A nanobody against a KOW domain-containing protein

The nanobody covers a surface of strands, loops and a short helical stretch on its target, a KOW domain-containing protein from Pseudomonadaceae. This surface offers hydrophobic side chains, charged residues and backbone groups available for hydrogen bonding, and it meets all three CDR loops and part of the framework. All structures and binding effects described here are computed, and none has been tested experimentally.

Target sequence: MPTKRGSEIKVGDLIHLGLGERTGRVVEFKTHPRLAELNPGITGRVAVTDRGSITIIDQAPIRIPE

Starting nanobody: EVQLVESGGGVVQPGGSLRLSCAASGFTSGDYDMYWYRQAAGIERELIAAILHGDYPLYVDSVKGRFTISRDNSENTMYLQMNSLRAEDTGLYYCATLLAEPNGPLKTYWGQGTLVTVSS

This is the structural model for those sequences.
Amino acid sequence: MPTKRGSEIKVGDLIHLGLGERTGRVVEFKTHPRLAELNPGITGRVAVTDRGSITIIDQAPIRIPE
Amino acid sequence: EVQLVESGGGVVQPGGSLRLSCAASGFTSGDYDMYWYRQAAGIERELIAAILHGDYPLYVDSVKGRFTISRDNSENTMYLQMNSLRAEDTGLYYCATLLAEPNGPLKTYWGQGTLVTVSS
């Protein structure tokens, strides 16, 4: 299962949206308004794709297509 | 249309348990971050828990160890198991999601809330 660190995801990358097979191409990033309130020790961004939006954690593996 | 419907609230004694549900429709909730908030009378809504991409749970300190967020993507439903309830947990509990369209704003969608009352 190929992955990429969340901090390395860029506009134009194709990523899986969840644990299933659905994918989206990243079109922009937004700041998550409240992520630090939940865990001050993590950083991340909202990845906005053509098929949905998810929070990606900078140090976490993000599933990418083959 | 995006809809979120909370259920499972009620009246319990301190130390008791409740399980809340958030039924989602109009979108595949497993592809998105989902959140629980609560609101005591006269206070702003407080974020208490999230379930992120990859079913990764996060909690604020005040509920950590007592509350468990989970979801069943085949039912498009999120849950909050609340144990060891205290009087200060009383409030209206909302589920929420953040959605963004390309070149659009981040938008929060809310349910109507379910009331939890913890009293002797």
């Amino acid at each position: 299962m190929p992955t990429k660190r969340g901090s390395e995801i860029k506009v134009g990358d194709l990523i899986h949206l969840g644990l299933g097979e659905r994918t989206g191409r990243v079109v922009e990033f937004k700041t998550h308004p409240r992520l630090a309130e939940l865990n001050p020790g993590i950083t991340g961004r909202v990845a906005v794709t053509d098929r949905g939006s998810i929070t990606i954690i900078d140090q976490a593996p993000i599933r990418i297509p083959e | 249309e995006v809809q979120l419907v909370e259920s499972g609230g009620g009246v319990v004694q301190p130390g008791g348990s409740l399980r809340l549900s958030c039924a989602a429709s109009g979108f595949t909730s497993g592809d998105y971050d989902m959140y629980w908030y609560r609101q005591a009378a006269g206070i702003e809504r407080e974020l208490i828990a999230a379930i992120l991409h990859g079913d990764y749970p996060l909690y604020v300190d005040s509920v950590k160890g007592r509350f468990t967020i989970s979801r069943d993507n085949s039912e498009n439903t999120m849950y909050l198991q609340m144990n060891s309830l205290r009087a200060e947990d009383t409030g209206l509990y909302y589920c929420a999601t953040l959605l963004a369209e390309p070149n659009g704003p981040l938008k929060t969608y809310w349910g109507q809330g379910t009331l939890v009352t913890v009293s002797s």

Residues are numbered sequentially along each chain, not by an antibody scheme. Each trial modifies the best design so far, called the parent, and is compared with it.

1. L98F enlarges a CDR3 leucine that rests against target H32 and P33. Where this substitution is made, the binder's predicted affinity slips, and the starting design remains the parent. The phenylalanine keeps P33 but loses H32, which suggests that a flat ring fits beside the histidine less well than a branched aliphatic chain.

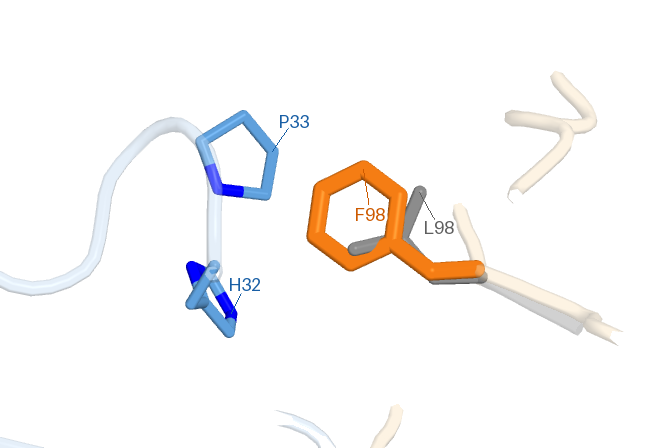
L98F beside target H32 and P33, with the old side chain gray, the new one orange and target residues blue. These views use one predicted model apiece and draw its polar contacts as dashes; the description keeps to bonds found in a majority of the models.

2. G54V and L99Q replace a CDR2 glycine that grazes target L19 and a CDR3 leucine that grazes target S53. When they are introduced, the modeled complex is tighter, and both are carried forward. V54 now packs against L19, Q99 remains peripheral, and binder L98 loses target P33. The added hydrophobic contact is a plausible cause, although neither substitution is tested alone.

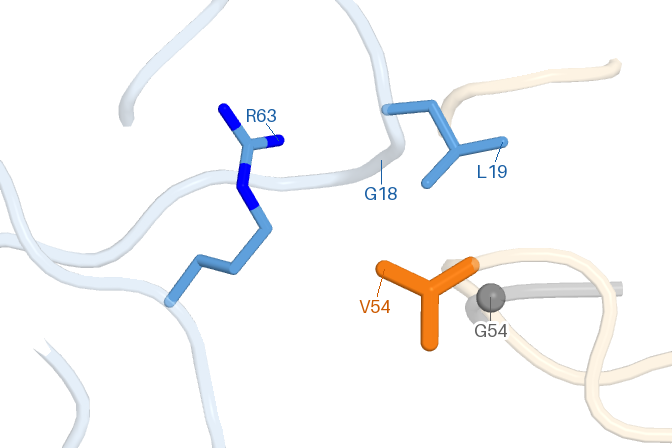
G54V with target G18, L19 and R63.

3. P105D replaces a CDR3 proline in marginal contact with target K30. Carrying it, the binder is predicted to bind less well than the parent. The aspartate forms no salt bridge with K30. Binder L98 regains target P33, but A100 loses target K30, and P102 loses target V27 and V48. The proline probably shapes the loop for its neighbors.

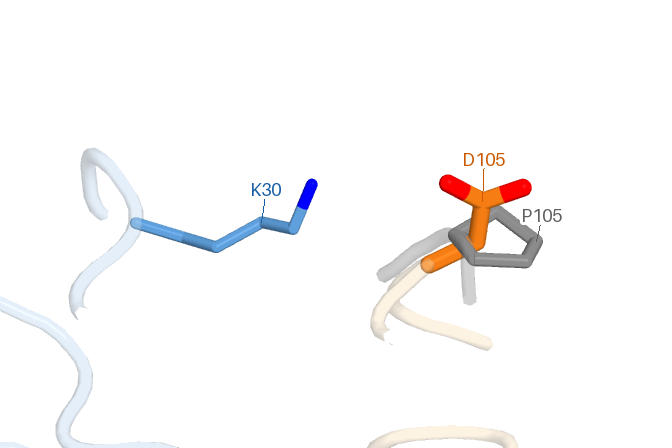
P105D beside target K30.

4. D33W and Q99H alter a CDR1 aspartate that lies against target I54 and hydrogen-bonds to T55, and the glutamine near target S53. Where both are made, computed affinity falls sharply. W33 reaches target I56 and I57 and keeps the bond to the T55 backbone, but not to its side chain. H99 bonds to S53 and meets target G52, which binder Y32 loses. The new contacts apparently cannot replace the old arrangement.

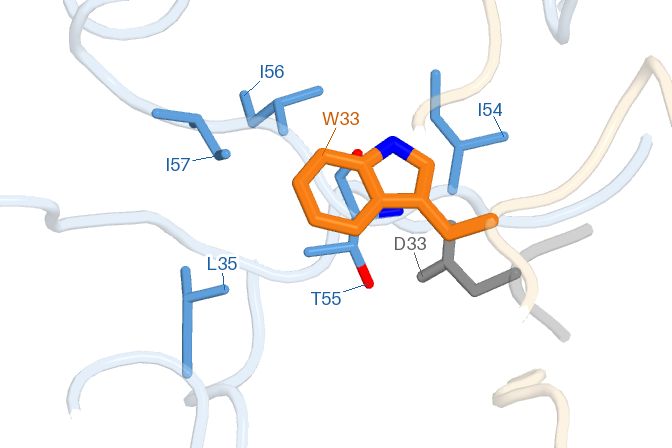
D33W with target L35 and I54 through I57.

5. Y32S, L98Y and L106K replace side chains that touch the target at G52, at H32, and at K30, P33 and V46, respectively. When they are introduced, the modeled complex is weaker. S32 and K106 make only glancing contacts, Y98 trades H32 for V46, and binder A100 loses target V48. Reduced packing is the likely cost, but it cannot be assigned to one substitution.

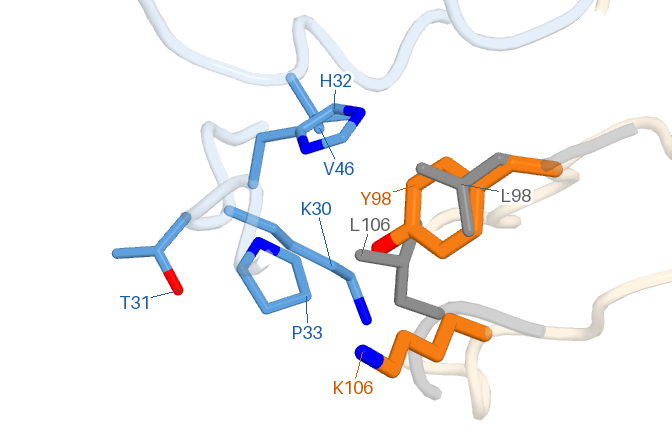
L106K and L98Y with target K30, H32, P33 and V46.

6. Q99T and P105Q change CDR3 residues that only brush target S53 and K30, respectively. Carrying both, the binder is greatly impaired in predicted binding. T99 stays marginal, and Q105 has no stable contact. As in trial 3, binder A100 and P102 lose packing with target K30, V27 and V48, which strengthens the inference that the proline organizes this loop.

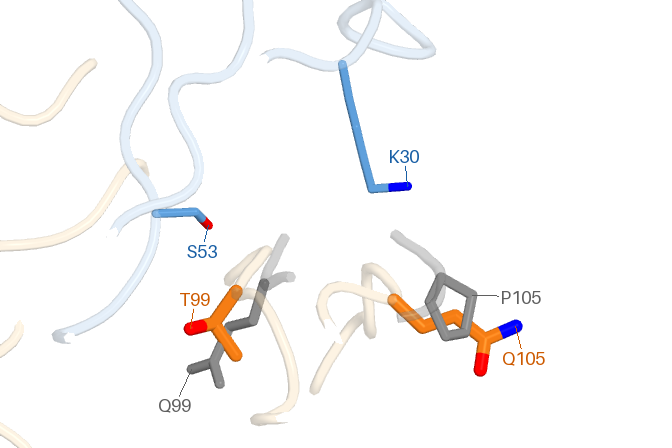
Q99T and P105Q with target K30 and S53.

7. D31W, L98N and A100H come together. Binder D31 touches target L17 and forms a salt bridge with R22, L98 touches target H32, and A100 lies against target K30 and V48. Where these substitutions are made, expected affinity drops steeply. H100 adds contacts, but W31 loses the salt bridge, N98 disengages, and binder Y32 and L106 lose packing. Giving up a charge pair and several nonpolar contacts probably outweighs the additions.

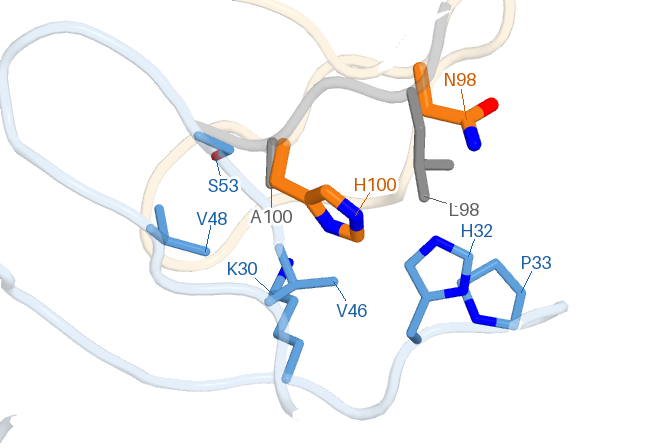
A100H and L98N with target K30, H32, V46, V48 and S53.

8. D55Y, L98P and P102L affect an aspartate that skims target L19, the leucine on target H32, and a proline on target V27 and V48. When they are introduced, the modeled complex is much weaker. Y55 settles against L19, but P98 leaves H32, L102 exchanges V48 for target E28, and binder L106 loses target V46. Adding one proline and removing another may distort CDR3.

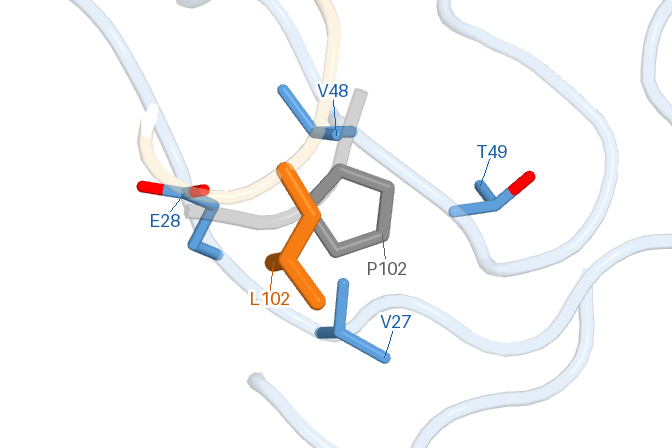
P102L with target V27, E28, V48 and T49.

9. G30S, L52W and Y59M replace a glycine near target L17 and G18, a CDR2 leucine against target T55 and I57, and a tyrosine near target L38. Carrying them, the binder has poorer predicted binding than the parent. W52 keeps its partners and adds target L35 and L38, while S30 and M59 remain peripheral. The contacts do not explain the decline.

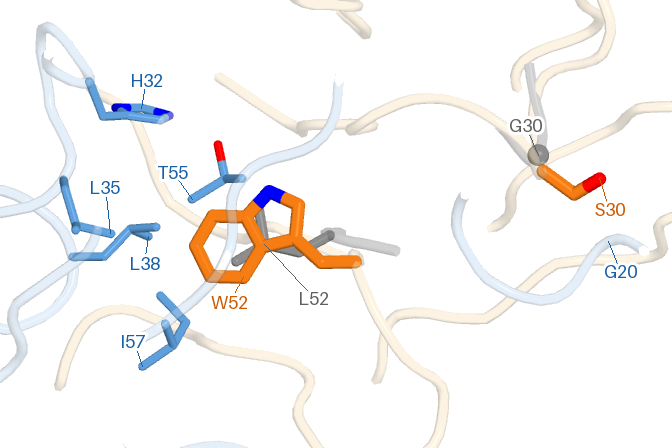
L52W and G30S with target G20, L35, L38, T55 and I57.

10. H53F changes a CDR2 histidine lying against target I54 and I56, and Q99L restores the original leucine near target S53. Where both are made, predicted affinity falls a long way. F53 keeps I54 but trades I56 for target L17 and G18, while binder D31 loses L17. The nonpolar ring may sit less favorably, though the reversion could also contribute.

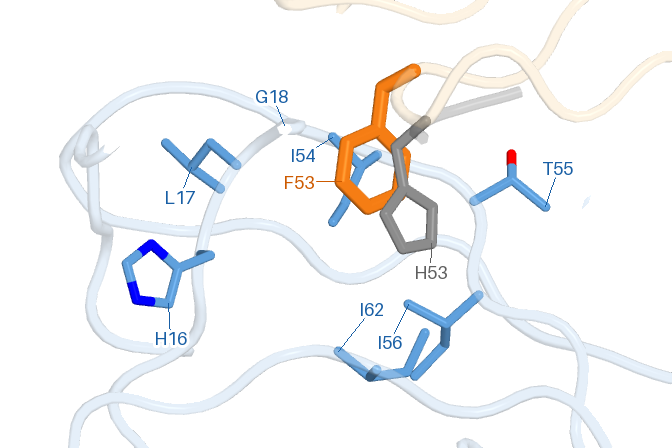
H53F with target L17, G18, I54 and I56.

11. L58S, L98F and L106I replace leucines that meet the target at L38 and I42, at H32, and at K30, P33 and V46, respectively. When they are introduced, the computed complex is far weaker. S58 gains a hydrogen bond to target N39 but loses I42, F98 leaves H32, and I106 keeps only K30. Binder L52 also loses target I57. The polar bond seems poor compensation for so much lost packing.

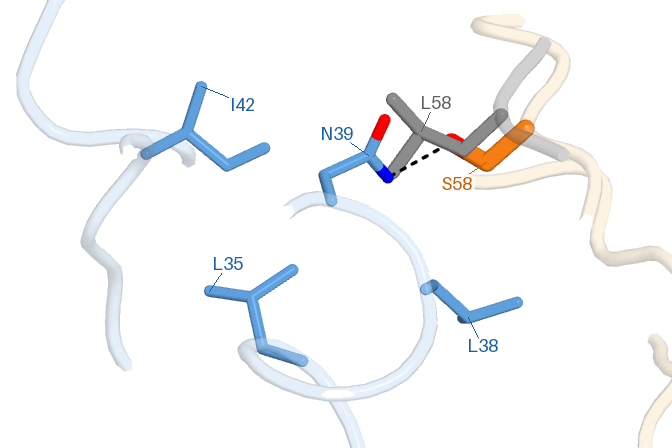
L58S with target L35, L38, N39 and I42.

12. A50L enlarges a CDR2 alanine that scarcely reaches target L38. Carrying it, the binder is severely impaired in predicted binding. L50 does pack against L38, and binder L98 regains target P33, while L106 loses target V46. These small shifts hardly explain so large an effect; the position may lack room for leucine.

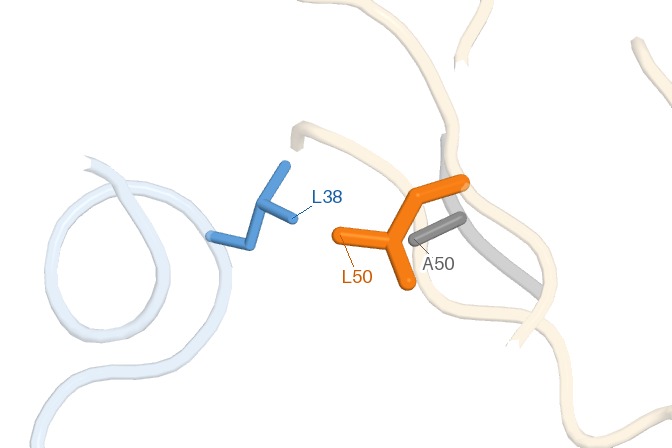
A50L beside target L38.

13. L106I, now alone, changes the branching of the CDR3 side chain on target K30, P33 and V46. Where it is made, predicted affinity is essentially preserved, and the parent is kept. I106 retains only K30, while binder L98 picks up P33, perhaps in compensation. The loss in trial 11 therefore probably owes more to the other substitutions.

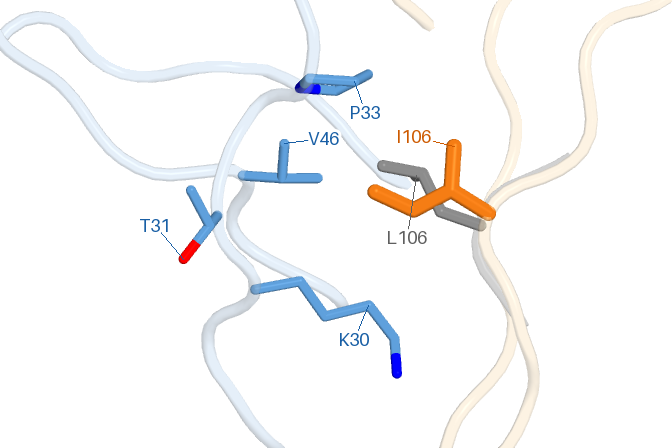
L106I with target K30, T31, P33 and V46.

14. L52V shortens the CDR2 leucine on target T55 and I57. When it is introduced, the modeled complex is tighter, and this design becomes the parent. Valine keeps both contacts, and neighboring binder H53 gains a backbone-to-backbone hydrogen bond with T55. A smaller side chain probably lets the loop approach the target strand, a reading consistent with the decline when tryptophan is present in trial 9.

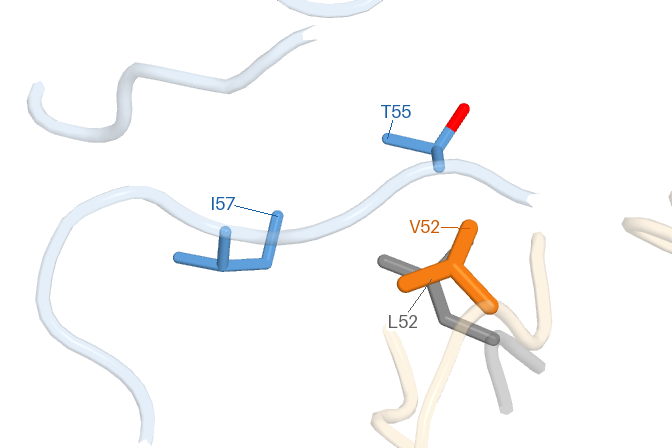
L52V with target T55 and I57.

15. D33G removes the side chain that rests on target I54 and T55 and hydrogen-bonds to the threonine's backbone and hydroxyl. Carrying it, the binder is predicted to bind far less well than the parent. Glycine makes no lasting contact, and binder D31 loses a backbone bond to target S53. Binder Y35 gains a bond to T55, but this apparently cannot replace the aspartate as an anchor.

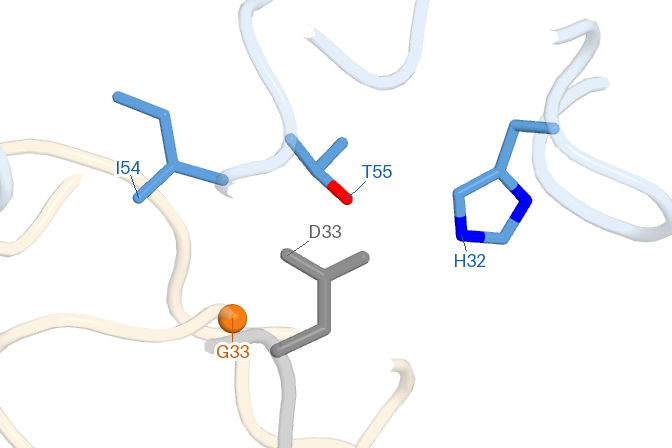
D33G with target H32, I54 and T55.

16. H53R and L58I alter the histidine that now bonds to target T55 and touches I56 and I62, and the leucine on target L38. Where both are made, computed affinity slips. R53 keeps I56 and bonds to the backbone of target P61, but loses I62 and the T55 bond; I58 adds target I42. The lost backbone pairing is a likely cause, although the substitutions are not separated.

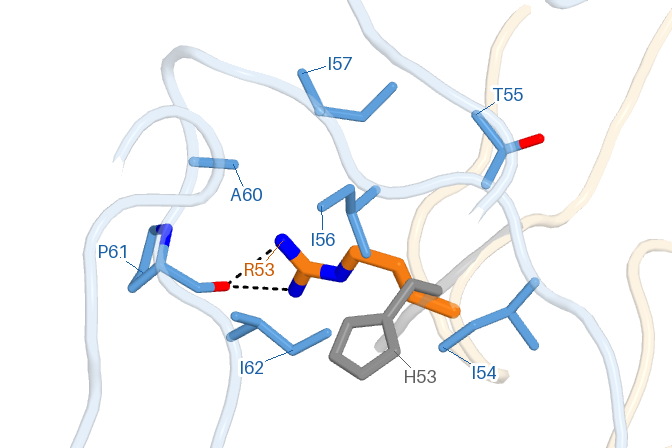
H53R with target T55, I56, P61 and I62.

17. S29F, Y56F and N103G replace a CDR1 serine with no stable target contact, a CDR2 tyrosine on target I57 and A60, and a CDR3 asparagine whose backbone bonds to target E28. When they are introduced, the modeled complex is tighter, and all three are retained. F29 remains unengaged, F56 keeps only I57, and G103 preserves the E28 bond, which needs no binder side chain. These contacts neither explain the gain nor reveal which substitution supplies it.

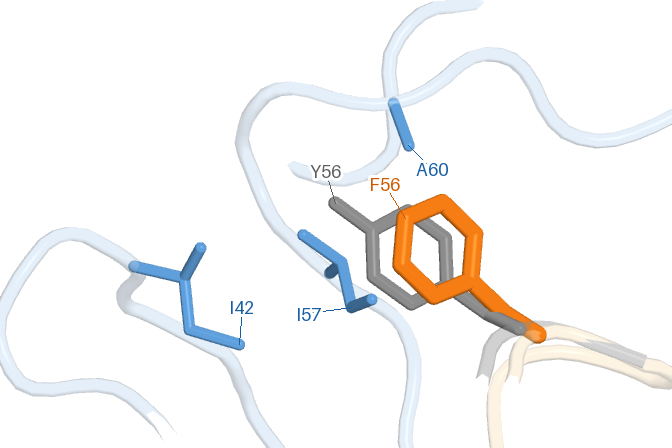
Y56F with target I42, I57 and A60.

The best design is that of trial 17, which combines S29F, L52V, G54V, Y56F, L99Q and N103G. Its predicted binding is far better than that of the starting nanobody, and its interface is modeled with confidence.

Final nanobody: EVQLVESGGGVVQPGGSLRLSCAASGFTFGDYDMYWYRQAAGIERELIAAIVHVDFPLYVDSVKGRFTISRDNSENTMYLQMNSLRAEDTGLYYCATLQAEPGGPLKTYWGQGTLVTVSS

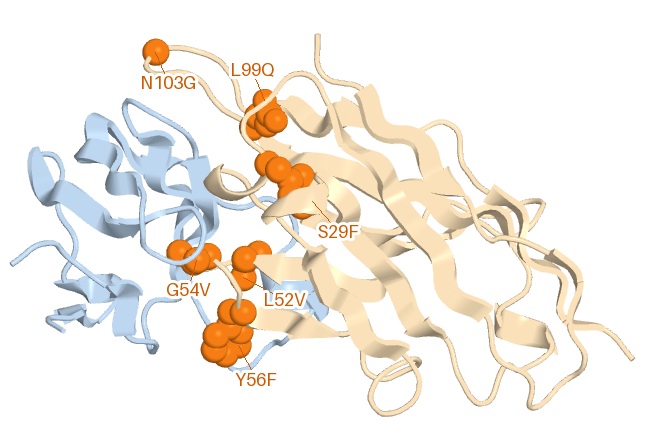
The final complex, with the target pale blue, the binder pale orange and side chains that differ from the start as orange spheres.

Against this target, the predictions favor a polar anchor surrounded by closely fitted hydrophobic groups. At target T55, they favor aspartate at binder position 33 and a compact valine at 52, with binder H53 pairing through its backbone. Binder D31 supplies a negative charge opposite target R22, although its contribution is never isolated. Around this center, the preferred design places V54 on target L19, F56 on target I57, and L47, L58 and V60 on the helical target residue L38.

In CDR3, the predictions favor leucine at 98 against target H32 and proline at 105, which appears to hold A100 and P102 against the target patch around V48. Position 106 accepts either leucine or isoleucine. They disfavor enlarging A50 to leucine, putting a ring at 98, removing D33 or replacing P105. Additional contacts from a bulkier side chain are, by themselves, no sign of better predicted binding.